# A nanobody against a bacterial lipocalin-like protein

The target was a bacterial lipocalin-like domain-containing protein.

Target sequence: MNKSEKAVLGAWRITDMEVWDADYFDSEVPAHITLRDDLTGAFQFGLVQGDIDARVGGVGGVALVEFSWSGFDENDPMSGRGWLEVTGDQAQGRIFIHLGDDSAFTAVRAG

Starting nanobody, numbered sequentially: QVQLQESGGGLVQAGGSLRLSCAASGNTFNNYGDGWYRQAPGKEREFVAAIFDMDFIFYADSVKGRFTISRDNAKNTVYLQMNSLKPEDTAVYYCASGYSRYWGQGTQVTVSS

Co-folded model of the target and the binder:
Amino acid sequence: MNKSEKAVLGAWRITDMEVWDADYFDSEVPAHITLRDDLTGAFQFGLVQGDIDARVGGVGGVALVEFSWSGFDENDPMSGRGWLEVTGDQAQGRIFIHLGDDSAFTAVRAG
Amino acid sequence: QVQLQESGGGLVQAGGSLRLSCAASGNTFNNYGDGWYRQAPGKEREFVAAIFDMDFIFYADSVKGRFTISRDNAKNTVYLQMNSLKPEDTAVYYCASGYSRYWGQGTQVTVSS
């Protein structure tokens, strides 16, 4: 794996979202995004969860993850896309729901 | 259909320890996390700890450093080791799997002062 790919792996704890407050995004589990070494992963915030298919790039110590996802809002099938920028143990990004809402988020490395 | 069965609850004095077990049977989980939740009388159910694929673990802030979640894949069982118990840990503890799609029936933990 290259340096940028290694920098994004693991678990990221979502700490804030633009559209939802913590009463919602942490309602089921601590909101999070995980990325594996094969650049698959998962996320959950509130009742929205998805499987991630990611690609990694970046320059100057900032890794950029661009991803698509498919999953569910509770029992309703959903899909979308998103991105996050990683600098050290901090990340920011945006999750888009296909034909639905999108929200910025911030995250910190959890493991 | 997945069935979850908790065990290991009981009455313990403050500062004591208990180990909860959750055995799963049936078909495959959703694999988005296996975990523990608790509900005290008159309160909302709250998250305690979860193990996700890739063995990433999250704890609620209130239990970090005192509780440890682990998994034995051979026994299809998830554990919660609870140390340094406090009266505020008193609750019914529920095992859950797959984004809370499957729930156990709960086990009572009572911590006396």
């Amino acid at each position: 794996m290259n340096k940028s790919e290694k920098a994004v792996l693991g678990a990221w704890r979502i700490t804030d979202m633009e559209v939802w407050d913590a009463d919602y995004f942490d309602s089921e589990v601590p909101a999070h995004i995980t990325l594996r070494d094969d650049l698959t992963g998962a996320f959950q915030f509130g009742l929205v969860q998805g499987d991630i298919d990611a690609r990694v790039g970046g320059v100057g110590g900032v890794a950029l993850v661009e991803f698509s996802w498919s999953g569910f809002d509770e029992n309703d099938p959903m899909s979308g896309r998103g991105w996050l920028e990683v600098t050290g143990d901090q990340a920011q990004g945006r999750i888009f729901i296909h034909l639905g809402d999108d929200s910025a988020f911030t995250a910190v490395r959890a493991g | 259909q997945v069935q979850l069965q908790e065990s290991g609850g009981g009455l313990v004095q403050a500062g004591g320890s208990l180990r909860l077990s959750c055995a799963a049977s049936g078909n495959t989980f959703n694999n988005y996390g296996d975990g523990w939740y608790r509900q005290a009388p008159g309160k909302e159910r709250e998250f305690v700890a979860a193990i996700f694929d890739m063995d990433f673990i999250f704890y609620a802030d209130s239990v970090k450093g005192r509780f440890t979640i682990s998994r034995d894949n051979a026994k299809n069982t998830v554990y919660l080791q609870m140390n340094s118990l406090k009266p505020e840990d008193t609750a019914v503890y529920y095992c859950a799997s797959g984004y809370s799609r499957y729930w156990g029936q709960g086990t009572q933990v009572t911590v006396s002062s």

Every structure and outcome here was computed, with effects judged by comparing modelled interfaces rather than by measurement.

## CDR2 and its neighbouring loops

The first mutant swapped F to H at position 52 and Y to N at position 99, and predicted binding was weaker. The binder's F52, in CDR2, had rested against target V29 and H32, and its Y99, in CDR3, against target Q44 and Q49. The mutant could not be placed reliably, so neither swap could be singled out.

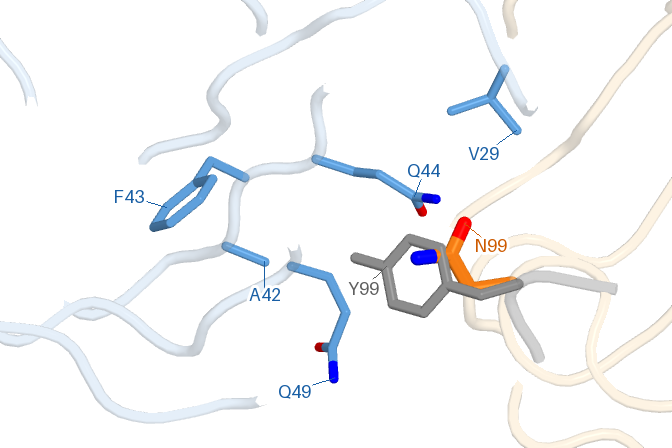
Y to N at position 99, overlaid on the earlier pose near target Q44 and Q49, with the old side chain gray, the new one orange and target residues blue. Only one of the repeated predictions is pictured each time, with dashes for its possible hydrogen bonds; the description keeps to bonds found in a majority of the models.

Swapping F to Y at position 52 and F to L at position 56 also weakened predicted binding. The first added a hydroxyl to the ring beside target V29, while the second removed the CDR2 ring lying against target A11 and G111. No dependable pose emerged.

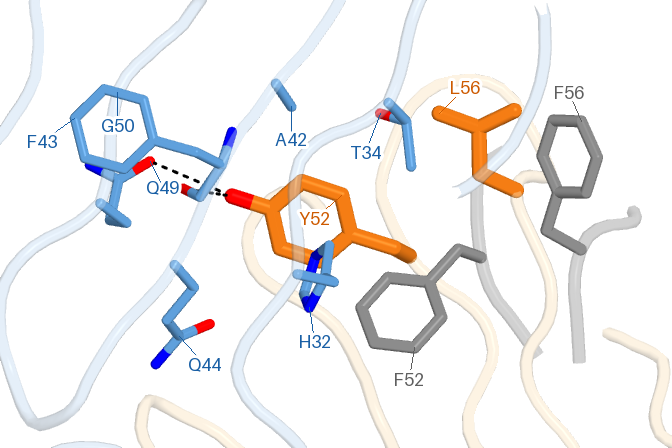
F to Y at position 52 and F to L at position 56, with target H32, T34 and Q44.

With F to S at position 56 and Y to S at position 99, predicted binding fell. Serine could probably cover little of the surface either ring had touched, although the new arrangement was uncertain.

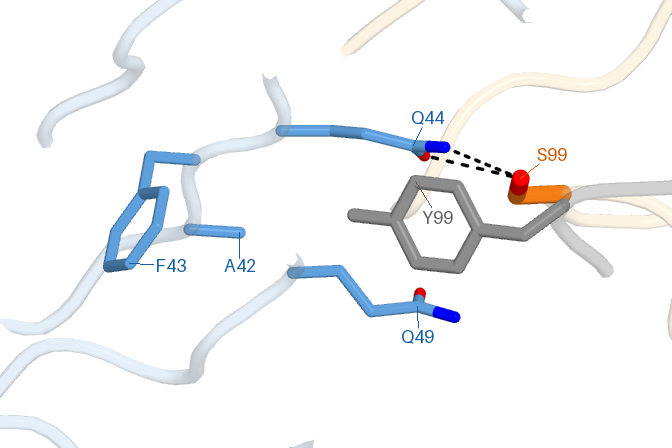
Y to S at position 99, near target Q44 and Q49.

Predicted binding was weaker for D to P at position 53 combined with F to S at position 56. The binder's D53, in CDR2, had formed a salt bridge with target R36. Proline has no charge and restricts the backbone, either of which may have mattered, but the complex was unresolved.

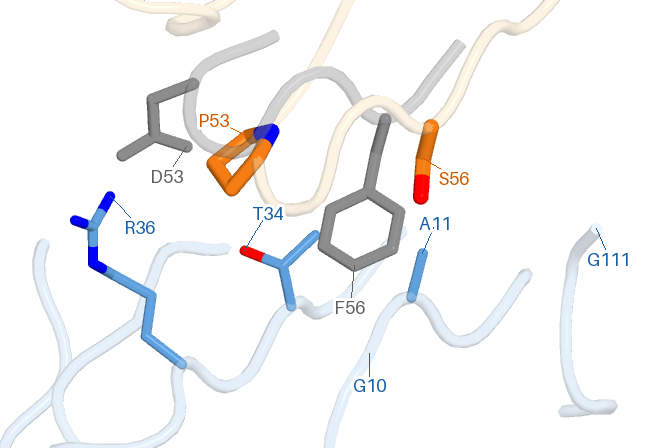
D to P at position 53 and F to S at position 56, with target A11, R36 and G111.

The pair F to W at position 52 and D to Q at position 53 likewise lowered predicted binding. It put a bulkier ring next to a neutral amide unable to form the salt bridge, and gave no trustworthy pose.

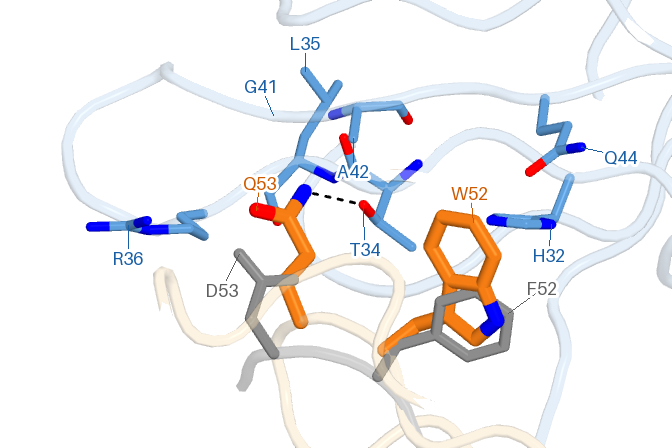
F to W at position 52 and D to Q at position 53, with target H32 and R36.

On its own, D to L at position 53 made predicted binding weaker. Again the pose was uncertain, but this time one swap was responsible. Leucine is close to aspartate in size and shape, suggesting that the carboxylate facing target R36 was what mattered.

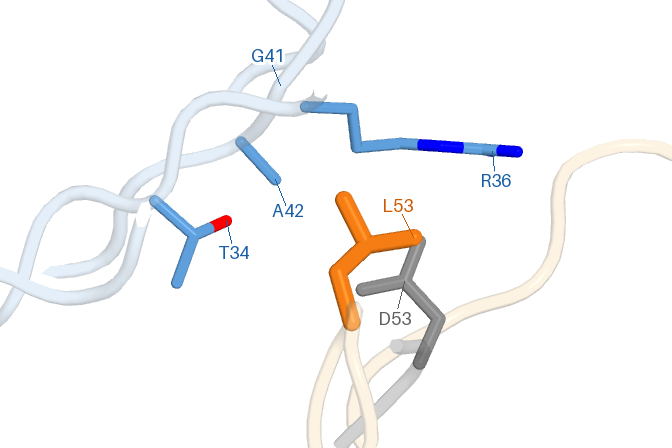
D to L at position 53, near target T34 and R36.

## The aromatic side chains across the interface

A mutant with Y to F at position 32 and F to H at position 56 had weaker predicted binding. The binder's Y32, in CDR1, had touched target A42 and hydrogen-bonded to target Q49 and D51. Phenylalanine lacks the hydroxyl for such bonds, though without a reliable pose the more polar ring at 56 was also a suspect.

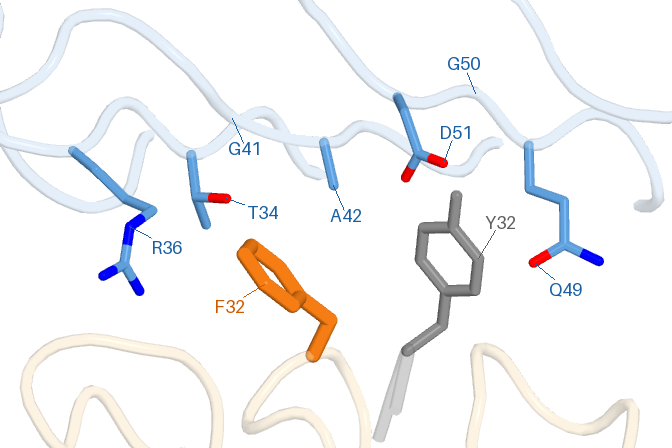
Y to F at position 32, near target A42, Q49 and D51.

Swapping M to L at position 54 and Y to F at position 99 strengthened predicted binding, and this mutant became the current lead. In CDR2, binder L54 met target G10, whereas methionine had touched R36. Binder F99 lay against target V29 instead of Q44 and Q49, a plausible nonpolar match for a ring without its hydroxyl. Binder N31 gained a hydrogen bond to target R36, and the binder's G98 backbone gained one to Q49, while its F56 lost touch with G111. The two swaps could not be credited separately.

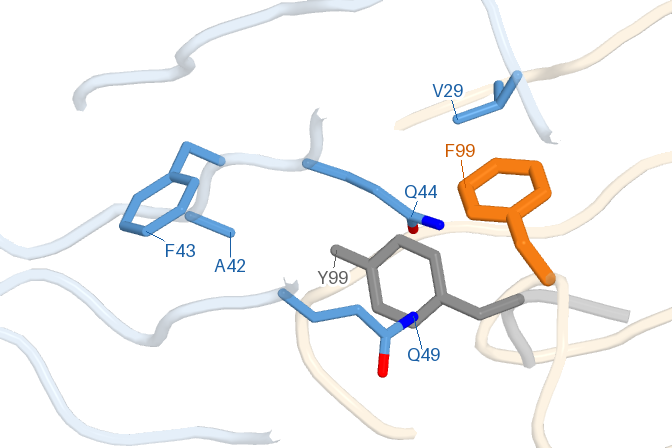
Y to F at position 99, near target V29, Q44 and Q49.

Against this new lead, Y to S at position 32 with R to L at position 101 gave much weaker predicted binding. Binder Y32 had covered target A42 and Q49 through D51, and R101, in CDR3, had leaned on target F72. Both replacements were shorter, and the model found no convincing placement.

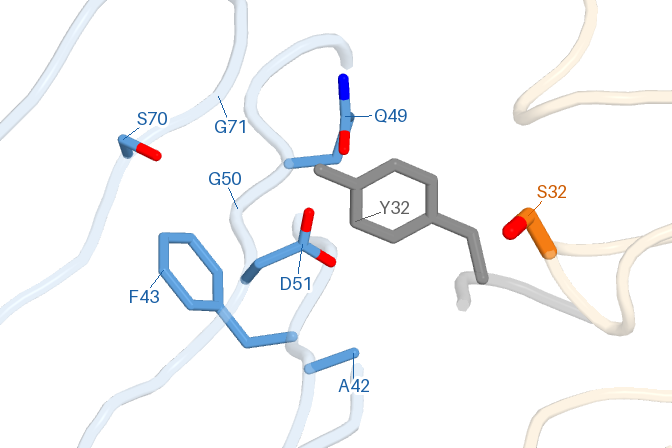
Y to S at position 32, near target A42, G50 and D51.

Predicted binding dropped sharply with F to L at position 58 and F to Y at position 99. The binder's F58, in CDR2, had spanned target R13, P30 and H32, a surface that leucine may cover less well. The other swap restored a hydroxyl to the ring beside target V29. The resulting pose was unreliable.

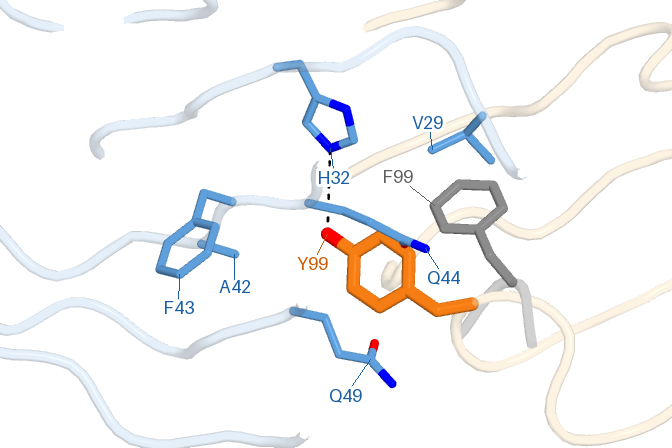
F to Y at position 99, near target V29, H32 and Q44.

F to S at position 58, again with F to Y at position 99, was also predicted to bind far more weakly, with no settled pose. Because both mutants carried Y99, the cost of losing the ring at 58 remained unknown.

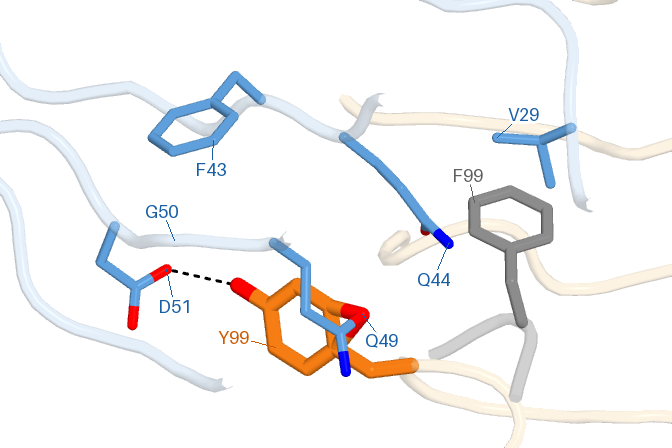
F to Y at position 99, near target V29, Q49 and D51.

## The surface around target H32

The single swap F to L at position 52 made predicted binding much stronger and was carried forward in the current lead. Leucine kept the contact with target H32 but gave up V29. Binder F99 now reached target H32 too, and the binder's N31 gained a backbone hydrogen bond to R36. A smaller nonpolar side chain may have let the loops settle closer, consistent with the earlier losses for H, Y and W here, though those all came in pairs.

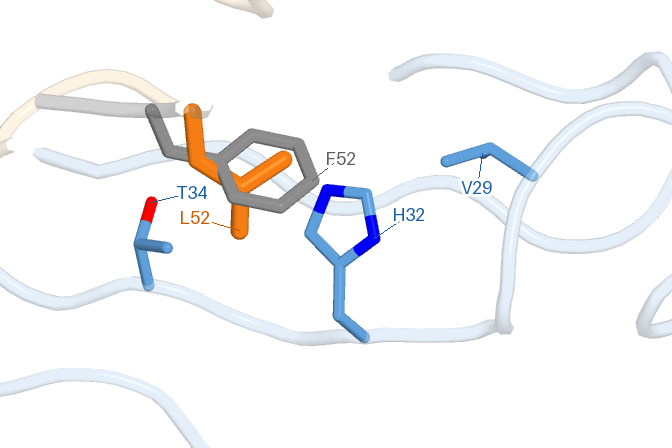
F to L at position 52, near target V29, H32 and T34.

Combining F to Y at position 58 with S to Y at position 100 greatly weakened predicted binding. Binder F58 had lain against target P30 and H32, while S100, in CDR3, had only grazed target E28, Q44 and L47. Either addition might have crowded the interface, but the pose was too uncertain to tell.

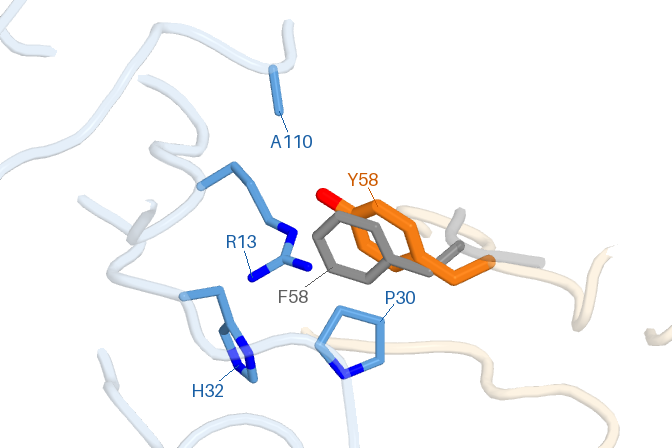
F to Y at position 58, near target R13, P30 and H32.

## CDR1 and CDR3 along the Q44 to D51 strands

For Y to K at position 32 alone, predicted binding was far weaker. Lysine formed a salt bridge with target D51 and still touched A42, but lost tyrosine's contacts with Q49 and G50. Backbone hydrogen bonds from binder N31 to R36 and from binder G98 to Q49 vanished, as did F99's contact with V29. New contacts elsewhere, including binder D53 with target T34, did not compensate. The site seemed to favor a broad ring over a complementary charge.

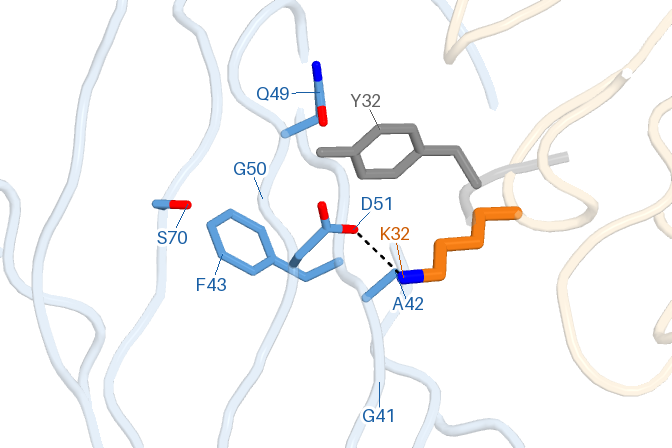
Y to K at position 32, near target A42, G50 and D51.

A large fall in predicted binding followed G to L at position 98 with F to V at position 99. Binder L98 only brushed the target, and V99 took over the backbone hydrogen bond to Q49 without keeping the ring's contacts with target V29, H32 and Q44. Binder N31 lost hydrogen bonds to R36 and D51, suggesting that the disturbance spread to CDR1.

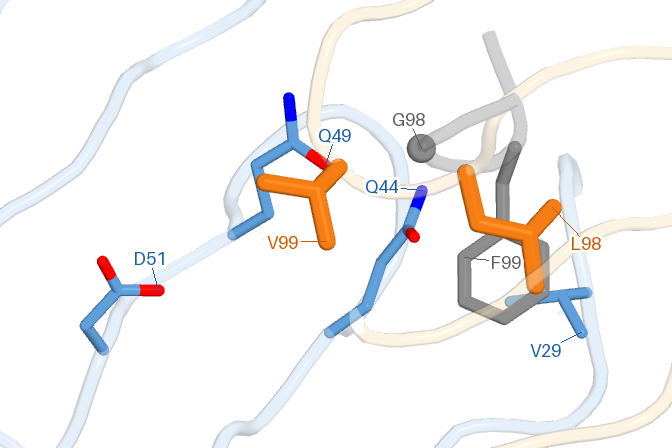
G to L at position 98 and F to V at position 99, with the old binder overlaid on the new pose near target V29, Q44 and Q49.

The mutant carrying Y to D at position 32 and R to K at position 101 showed much weaker predicted binding and no credible pose. Aspartate may have been repelled by target D51. Lysine kept the charge of binder R101 but lacked its flat guanidinium group, and that arginine had touched target Q49 and F72 and hydrogen-bonded to the E74 backbone.

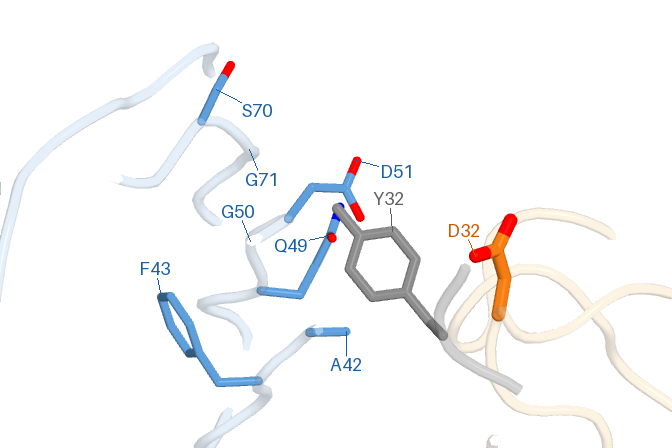
Y to D at position 32, near target Q49, G50 and D51.

Predicted binding grew stronger with F to V at position 56 and S to N at position 100, making this the current lead. Binder V56 kept target A11 while releasing G10. Where serine had hardly reached, N100 nestled against target E28 and L47 and hydrogen-bonded to Q44. Its longer polar side chain offered a plausible explanation, though neither swap was tried alone.

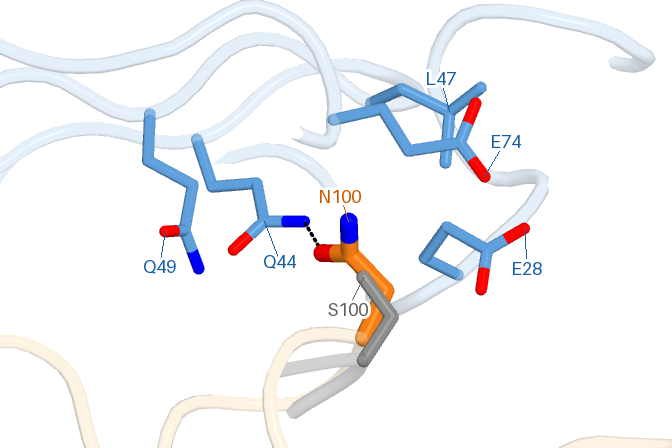
S to N at position 100, near target E28, Q44 and L47.

Swapping Y to T at position 32 and F to Y at position 58 left predicted binding much weaker. Threonine lost tyrosine's contacts, including the hydrogen bond to target D51. Binder Y58 retained target R13 and P30 but lost H32 and A110. The backbone hydrogen bonds of binder N31 and G98 disappeared, as with lysine at 32, hinting that tyrosine there helped seat both loops.

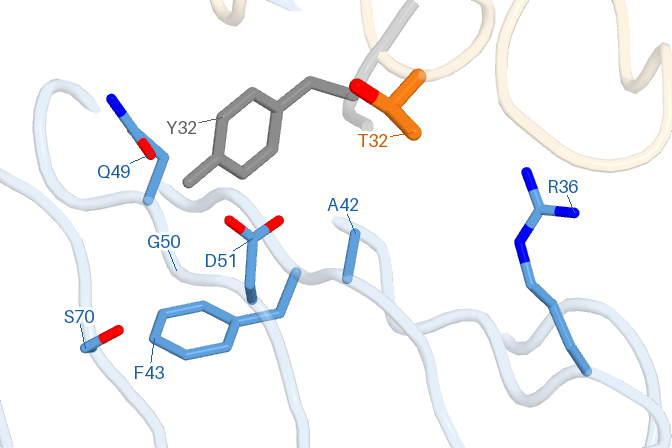
Y to T at position 32, near target R36, Q49 and D51.

## The interface as a whole

The best design carried L52, L54, V56, F99 and N100. It had a confidently modelled interface and much stronger predicted binding than the starting nanobody.

Final sequence: QVQLQESGGGLVQAGGSLRLSCAASGNTFNNYGDGWYRQAPGKEREFVAAILDLDVIFYADSVKGRFTISRDNAKNTVYLQMNSLKPEDTAVYYCASGFNRYWGQGTQVTVSS

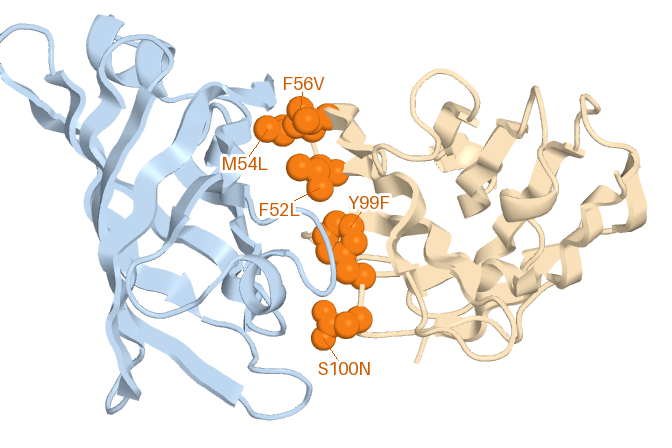
The final complex, with the target pale blue, the binder pale orange and side chains that differ from the start as orange spheres.

The predictions favored three features most clearly, each supported by a single swap: tyrosine at binder position 32 across target A42 and Q49 to D51, a compact nonpolar leucine at 52 against target H32, and aspartate at 53 opposite target R36.

Paired swaps gave less certain support for nonpolar L54 and V56 beside target G10 and A11, phenylalanine at 99 against V29, H32 and Q44, and a modest polar side chain at 100 bonding to Q44. They also favored keeping binder F58 over target P30, G98 beside Q49, and R101 against F72. Binder N31 bridged target R36 and D51, and framework Y37 and F47 met target E28 to P30, but these three were never varied.

The predictions argued against small or charged replacements at binder position 32, rings at 52 and loss of the charge at 53. Even a new salt bridge did not pay when it came at the cost of close packing and backbone hydrogen bonds.